Engineer: The target is a PqqD family protein from Hyphomicrobiales.

Target sequence: MDSAARIRQANNQVSCDLDEETVILHLENSLYYGTDRVGACIWEALRRPARIDDICAAVMERFEVDEDRCRADVAKFLDRLRAAGLLDVIA

Starting minibinder: MKLARIPIPPAGLIKRAKAIVVVDENGNKTTYPFGEDLHEILVRDFKKGVISLEELKEALKLVRRELRKAGYRPVEAESDNDNEVEVYELQ

In silico complex, binder last:
């Protein structure tokens, strides 16, 4: 994913918190997803347009992880959100 | 960090014909039996206005909780095939 791209939650879904996880229902295909705690943090950061650097900063603020590992894992997670149709790429 | 699909197993795999009961602000009840079409029916009824956004969110949380009780754990999606259904194993 391009590091300059701005990304956000897709519009055609409903999500909510359950304990420290997030559950997400896709309104077009009815597929139902869950995240872990870090995934929930990433999902929350995507409520408004953000760049990958902003998302990594949010994760590192709350979790003990080095920057290179965080960036790689966030990029992989974002690719999964995009493949699931849960991510909008703006610019 | 993880994003995983949460399918609804057929009611026979849950070993009881469990249902999600949605109660609106007036006390009206809508019953959603567990079954492979549960997520589709929830989406349909939400789009029709049969259940509200907040009622849908509560139903999603109940679905996730019931799957946890039954021992199902989500499995992280690893494929670029977004339509593939993952089967969760009982623990």
């Amino acid at each position: 994913m391009d590091s300059a791209a701005r990304i956000r939650q897709a519009n055609n879904q409903v999500s909510c918190d359950l304990d420290e996880e997030t559950v997400i229902l896709h309104l077009e295909n009815s597929l139902y997803y869950g995240t872990d705690r870090v995934g929930a943090c990433i999902w929350e950061a995507l409520r408004r347009p953000a760049r990958i650097d902003d998302i990594c900063a949010a994760v590192m603020e709350r979790f003990e992880v080095d920057e290179d590992r965080c960036r790689a894992d966030v990029a992989k997670f974002l690719d999964r959100l995009r493949a699931a149709g849960l991510l909008d790429v703006i610019a | 960090m993880k994003l995983a699909r949460i399918p609804i197993p057929p009611a026979g795999l849950i070993k009881r014909a469990k249902a999600i009961v949605v109660v609106d602000e007036n006390g009206n009840k809508t019953t959603y039996p567990f079954g492979e079409d549960l997520h589709e029916i929830l989406v349909r009824d939400f789009k029709k206005g049969v259940i509200s956004l907040e009622e849908l969110k509560e139903a999603l949380k109940l679905v996730r909780r019931e799957l946890r009780k039954a021992g199902y754990r989500p499995v992280e999606a690893e494929s670029d095939n977004d339509n593939e259904v993952e089967v969760y194993e009982l623990q």

Every structure and every verdict on binding here is computed, not measured.

What happens in the first round, with K2E and R68Y in the binder?

Analyst: Predicted binding is about the same, so neither substitution is kept. In the binder's opening loop, E2 keeps only part of the lysine's contact with target D36 but forms a salt bridge with target R80. In the second helix, Y68 gives up the arginine's packing on target L18 and its salt bridges to target D19 and E21. The changes may offset each other, or these contacts may matter little.

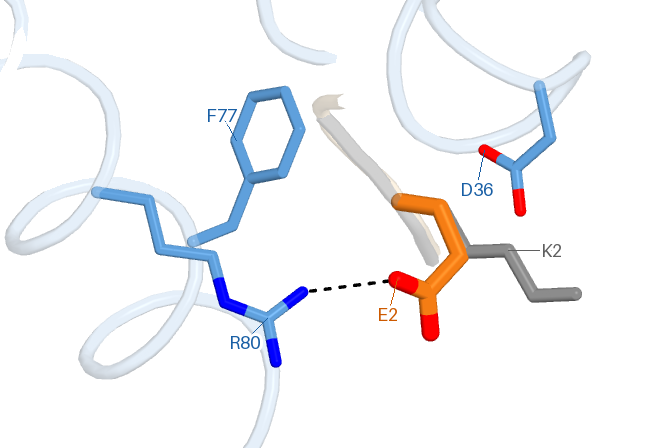
K2E beside target D36, F77 and R80, with the old side chain in gray, the new one in orange and target residues in blue. In every panel, a dashed line is a polar contact in that particular model; the text counts only contacts that most of the models share.

Engineer: What about H39T, in the first helix?

Analyst: That is a predicted gain, and this design becomes the parent sequence. Histidine rests against target S30 and Y32, whereas threonine packs against target L25 and Y32 and hydrogen bonds to the backbone of target S30. Binder I8 and R64 also pick up contacts with target Y32, while binder I6 loses its touch on target G34 and binder D82 leaves target A83. The smaller, branched side chain may let the helix settle more closely onto these target strands.

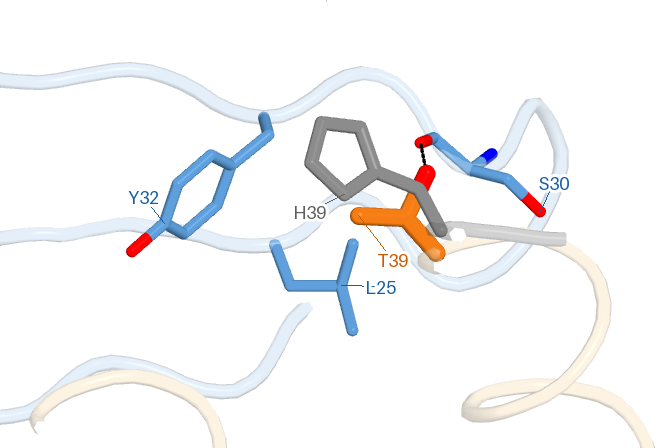
H39T with target L25, S30 and Y32.

Engineer: How does E25K do on that parent?

Analyst: The prediction is essentially unchanged, and E25 stays. This binder loop position makes no lasting contact with the target as either glutamate or lysine, which probably explains why reversing its charge matters so little.

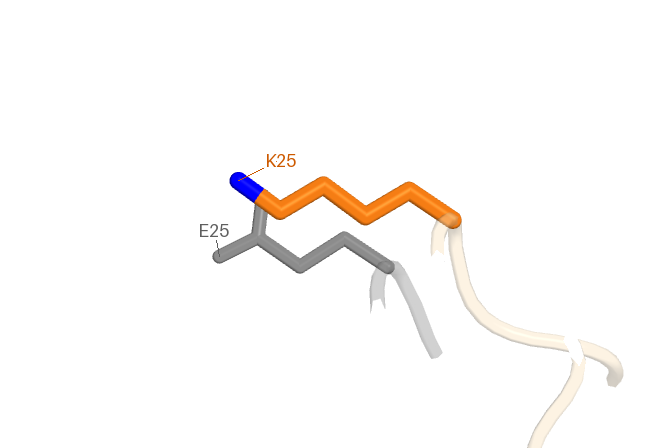
E25K, with no target residue near enough to draw.

Engineer: And going back to binder position 39 with T39L?

Analyst: It comes out level in the prediction, so threonine remains. Leucine still lies against target L25 and Y32, but its side chain cannot hydrogen bond to target S30, and binder I8 and R64 lose their contacts with target Y32. The threonine's hydrogen bond therefore looks dispensable. Both branched side chains may simply fit here better than the histidine ring.

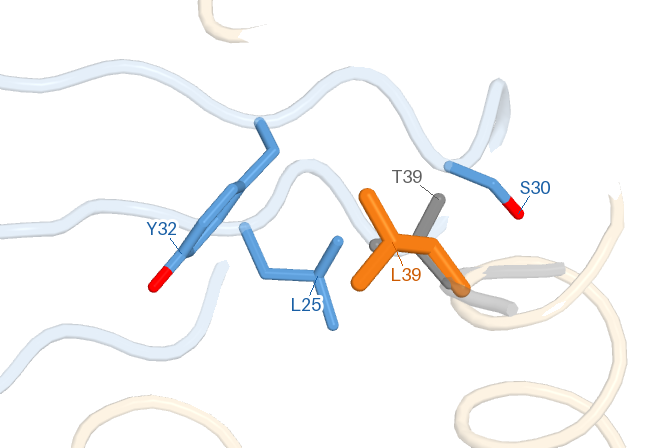
T39L alongside target L25, S30 and Y32.

Engineer: The next round pairs L60F with K61R in the second helix. What is the result?

Analyst: A large predicted loss, and both are dropped. F60 retains the leucine's contacts with target L25 and Y32. R61 retains the lysine's packing on target C16 and L18 and adds a hydrogen bond to the backbone of target D17. In the binder's first helix, however, T39 stops packing on target L25, and K47 on target L27. Extra bulk might lever that helix away, but the contacts explain the size of the loss poorly, and neither substitution is tested alone.

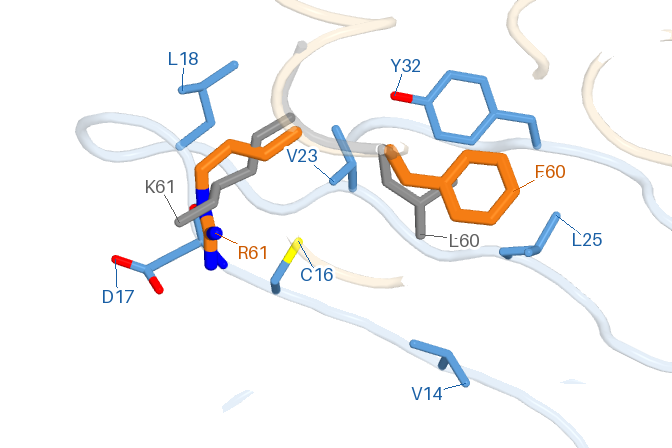
L60F and K61R among target V14, C16, D17, L18, V23, L25 and Y32.

Engineer: What about L60I together with I6K, just after the binder's first strand?

Analyst: The pair comes out far behind in the prediction and is discarded. In the parent sequence, I6 packs against target Y32 and Y33 and pairs with the backbone of that Y32, while L60 covers target L25 and Y32. The variant cannot be placed reliably on the target, so its contacts are unknown. A charge beside the aromatic rings or a differently branched side chain in the helix could each be responsible.

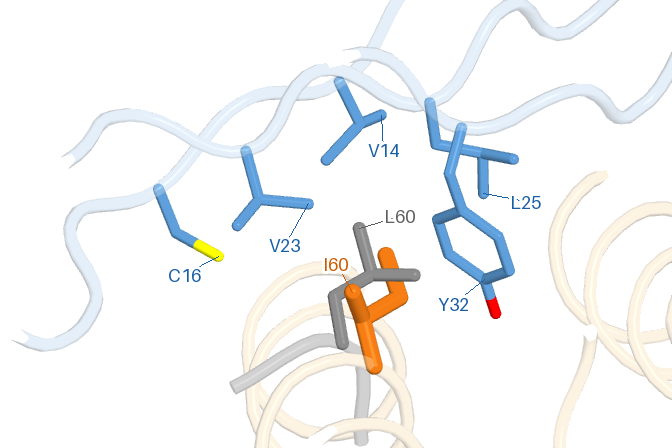
L60I with target V14, C16, V23, L25 and Y32.

Engineer: How do V63K in the second helix and E76A in a later loop fare?

Analyst: They make a much poorer predicted binder, so the parent sequence stands. V63 sits against target Y32, and E76 only grazes target R80. Neither replacement holds a contact, and the binder adopts a different pose. I suspect the exchange of a small hydrophobic group for a long charged one beside the tyrosine, though the two substitutions are not separated.

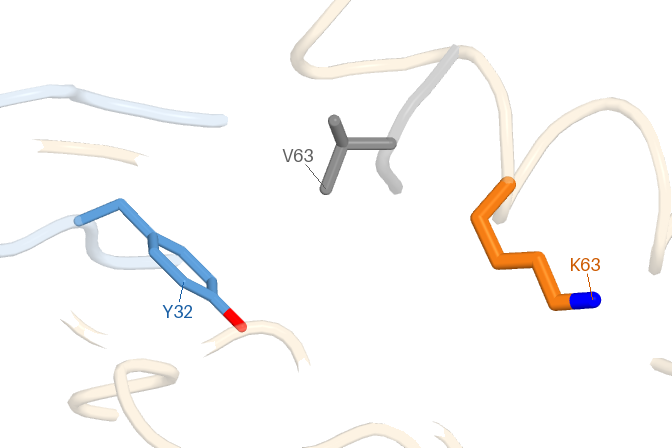
V63K and target Y32.

Engineer: What does K2E do when combined with K47F, in the first helix?

Analyst: The predicted loss is large, and neither goes forward. In the parent sequence, K2 hydrogen bonds to target D36, and K47 lies along target L27 and bonds to its backbone. No dependable pose emerges for the variant. K2E is tolerated in the first round, which casts suspicion on the bulky phenylalanine, but that round has a different parent and a different accompanying substitution.

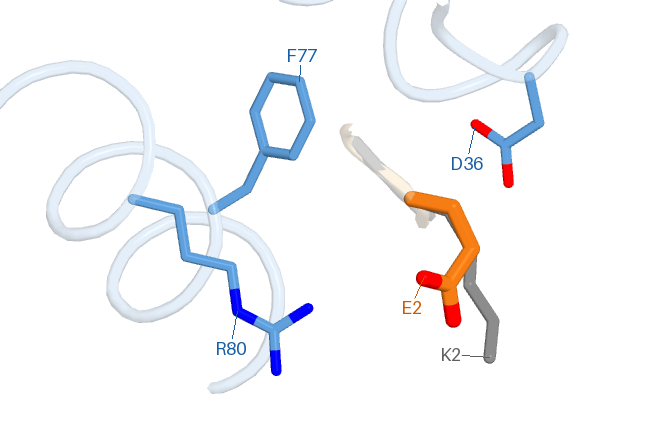
K2E shown with target D36, F77 and R80.

Engineer: And R64F with R65Q, in the second helix?

Analyst: This design falls far behind in the prediction and is set aside. F64 still packs against target L18 and V23, but lacks the arginine's salt bridge to target E21 and the hydrogen bond with target Y32. Q65 only brushes target L18, where R65 packs against it. Binder T39 and E40 also lose contacts with target S30, among other shifts. Removing two positive charges near the target's acidic D19 and E21 is a plausible cause.

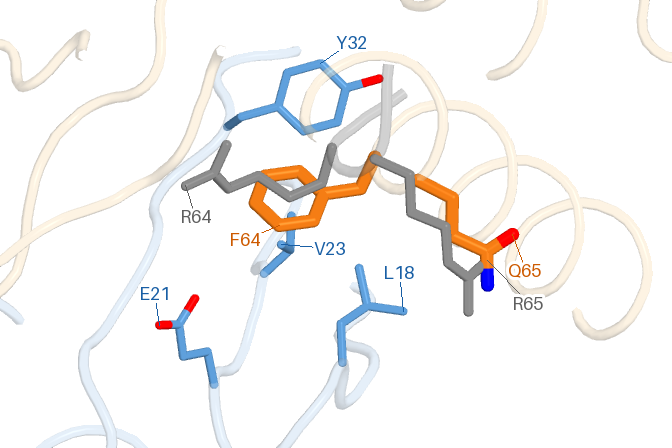
R64F and R65Q with target L18, E21, V23 and Y32.

Engineer: What comes of K2N plus V43Y, in the first helix?

Analyst: It is a far poorer predicted binder, and the parent sequence is retained. K2 normally engages target D36, largely through backbone bonds, and V43 nestles among target L25, L27 and S30. The variant has no trustworthy placement to compare. Tyrosine may be too large for the valine's space, although a contribution from the asparagine cannot be excluded.

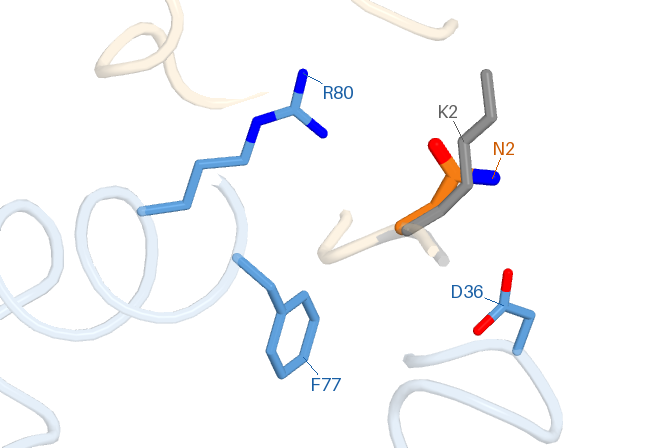
K2N with target D36, F77 and R80.

Engineer: How about P7R, in the loop after the first strand?

Analyst: There is no appreciable predicted change, and proline stays. Neither side chain holds on to the target, although binder I6 and I8 on either side do. Binder R64 loses its hydrogen bond with target Y32, apparently at little cost.

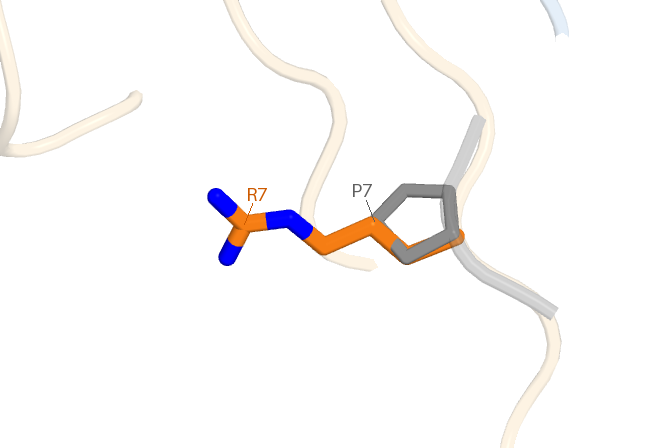
P7R, with no target residue within drawing range.

Engineer: What does K47G do by itself?

Analyst: It ties with the parent sequence in the prediction and is not adopted. Glycine loses both the packing on target L27 and the hydrogen bond to its backbone, so the lysine seems optional. The earlier loss with K2E and K47F is therefore unlikely to come just from removing this lysine.

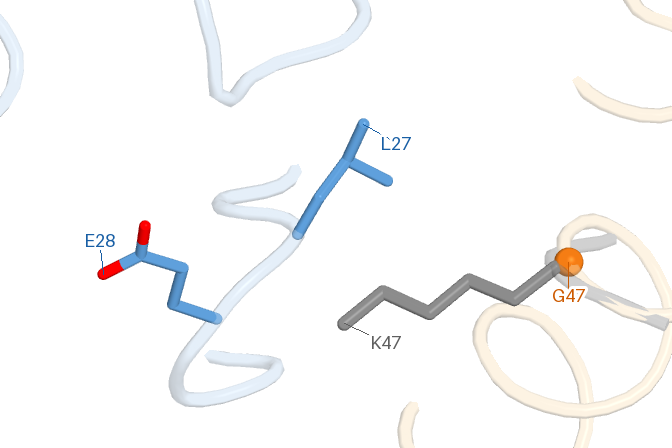
K47G near target L27 and E28.

Engineer: The next round has V63R and E76I. Where does it land?

Analyst: Far behind in the prediction, so both are left out. R63 loses the valine's contact with target Y32, I76 loses the glutamate's faint contact with target R80, and the pose changes. Both rounds that put a long positive side chain at binder position 63 behave alike, suggesting a need for something compact and nonpolar. Both also remove binder E76, so that remains an inference.

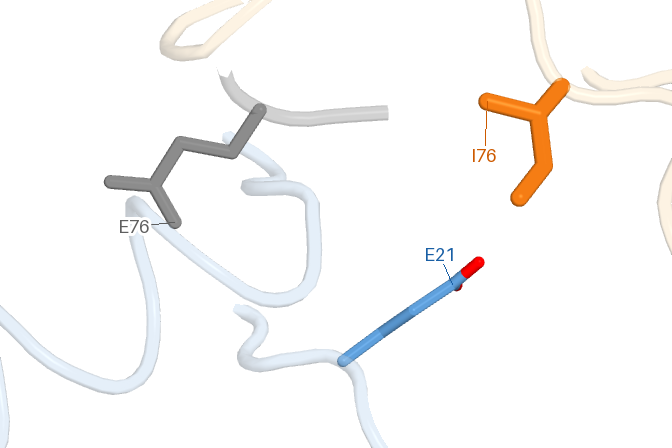
E76I with target E21, the old binder laid onto the new pose.

Engineer: And L56F alone, in the second helix?

Analyst: That brings a large predicted loss, and leucine is kept. L56 packs against target V14 and L25. Phenylalanine touches both and reaches target L27 too, but binder I8 and R64 lose contacts with target Y32. Those same contacts vanish harmlessly with T39L, so they are an insufficient explanation. More likely the rigid ring crowds a space suited to leucine, even as it touches more of the target.

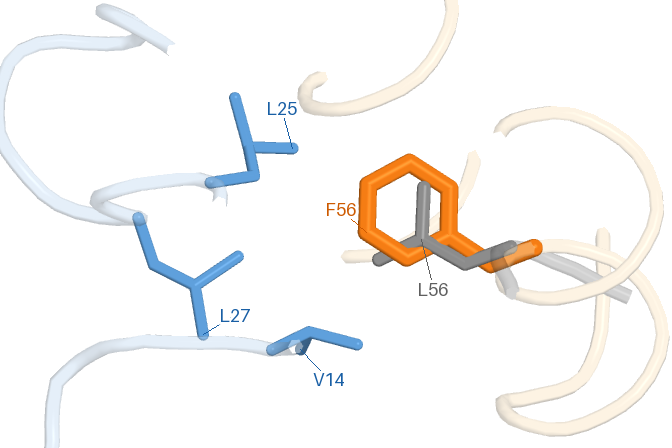
L56F against target V14, L25 and L27.

Engineer: What happens with R64K and R65K together?

Analyst: Predicted binding holds steady, and the arginines stay. K64 reproduces the packing on target L18 and V23, the salt bridge to target E21 and the hydrogen bond with target Y32. K65 still lies on target L18. Set beside R64F and R65Q, this suggests that the patch suits a flexible carbon chain with a positive tip, which either lysine or arginine supplies.

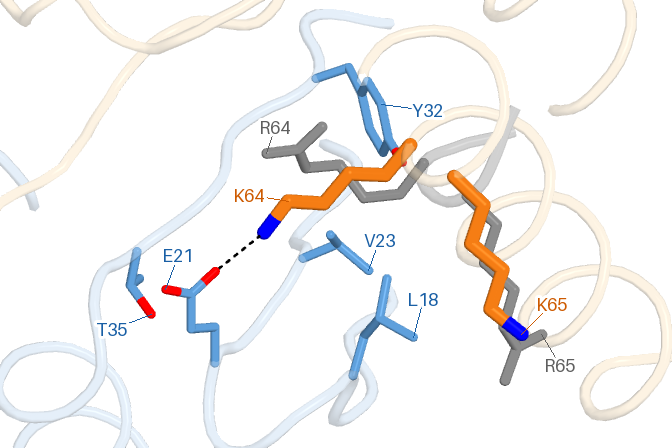
R64K and R65K with target L18, E21, V23, Y32 and T35.

Engineer: How do L13R and D37N, both in binder loops, turn out?

Analyst: They come out ahead in the prediction, and both join the parent sequence. Neither position has a persistent target contact before or after, so the contacts do not explain the gain. The pair makes the binder more positive and could alter its loop conformations, but neither effect is established, and neither substitution can take the credit alone.

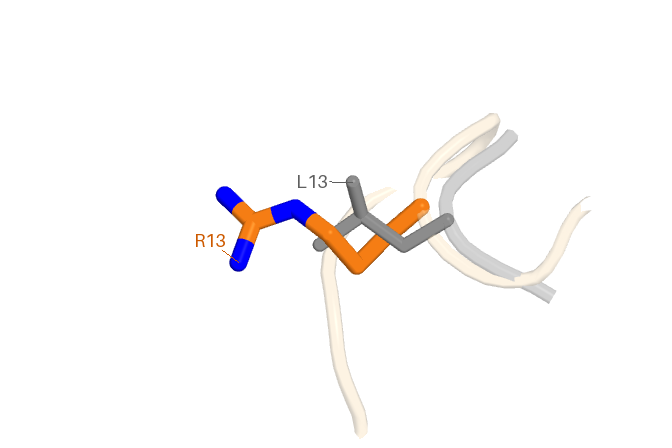
L13R, with no target residue close enough to show.

Engineer: And R64K alone, on this parent?

Analyst: The prediction is about even, so R64 stays. Lysine again preserves the contacts with target L18, V23, E21 and Y32, while binder I8 slips off target Y32. The two positive residues appear interchangeable here.

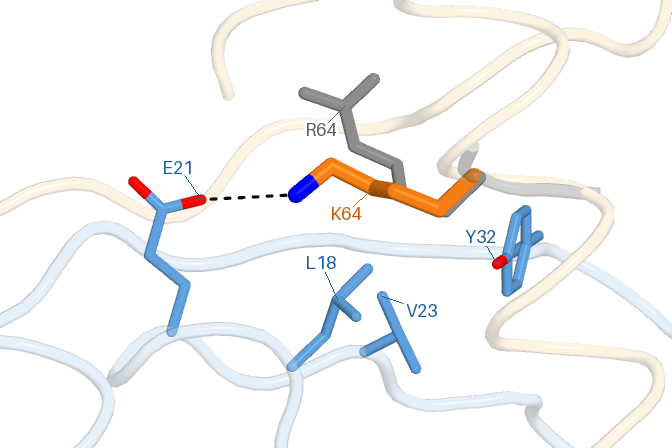
R64K beside target L18, E21, V23 and Y32.

Engineer: Which design is best overall?

Analyst: The one carrying L13R, D37N and H39T. It is a much better predicted binder than the starting design, and its interface is modelled with confidence.

Final sequence: MKLARIPIPPAGRIKRAKAIVVVDENGNKTTYPFGENLTEILVRDFKKGVISLEELKEALKLVRRELRKAGYRPVEAESDNDNEVEVYELQ

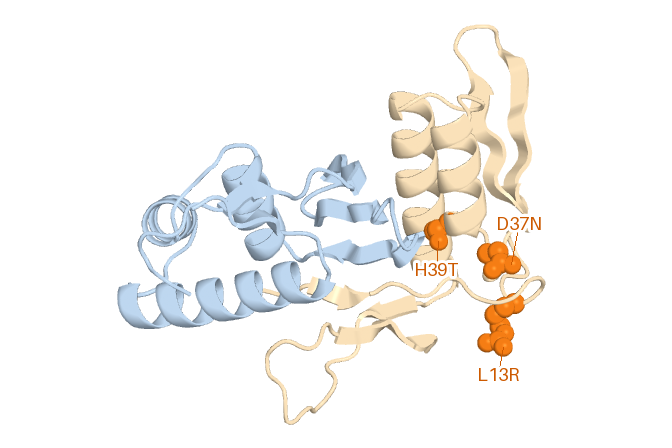
The final complex, with the target in pale blue, the binder in pale orange and the side chains of L13R, D37N and H39T as orange spheres.

Engineer: What does this target want from a binder?

Analyst: The predictions favor backbone pairing combined with closely fitted hydrophobic packing. Binder K2, A4 and I6 pair with the backbone of target D36, G34 and Y32, while binder M1 and L3 cover the helical surface around target F77.

Over target V14, L25, L27 and Y32, they favor modestly sized aliphatic side chains: binder I6, V43, L56, L60 and V63, with threonine or leucine at 39. Near target L18 and E21, they favor arginine or lysine at binder positions 64 and 65. Binder positions 7, 25 and 47 tolerate arginine, lysine and glycine respectively, and binder R13 with N37 is favored without any steady target contact.

The main things to avoid are aromatic bulk or new charges within the hydrophobic patch, and removing both positive charges at 64 and 65. Only L56F isolates such a predicted penalty, while the other warnings rest on paired substitutions.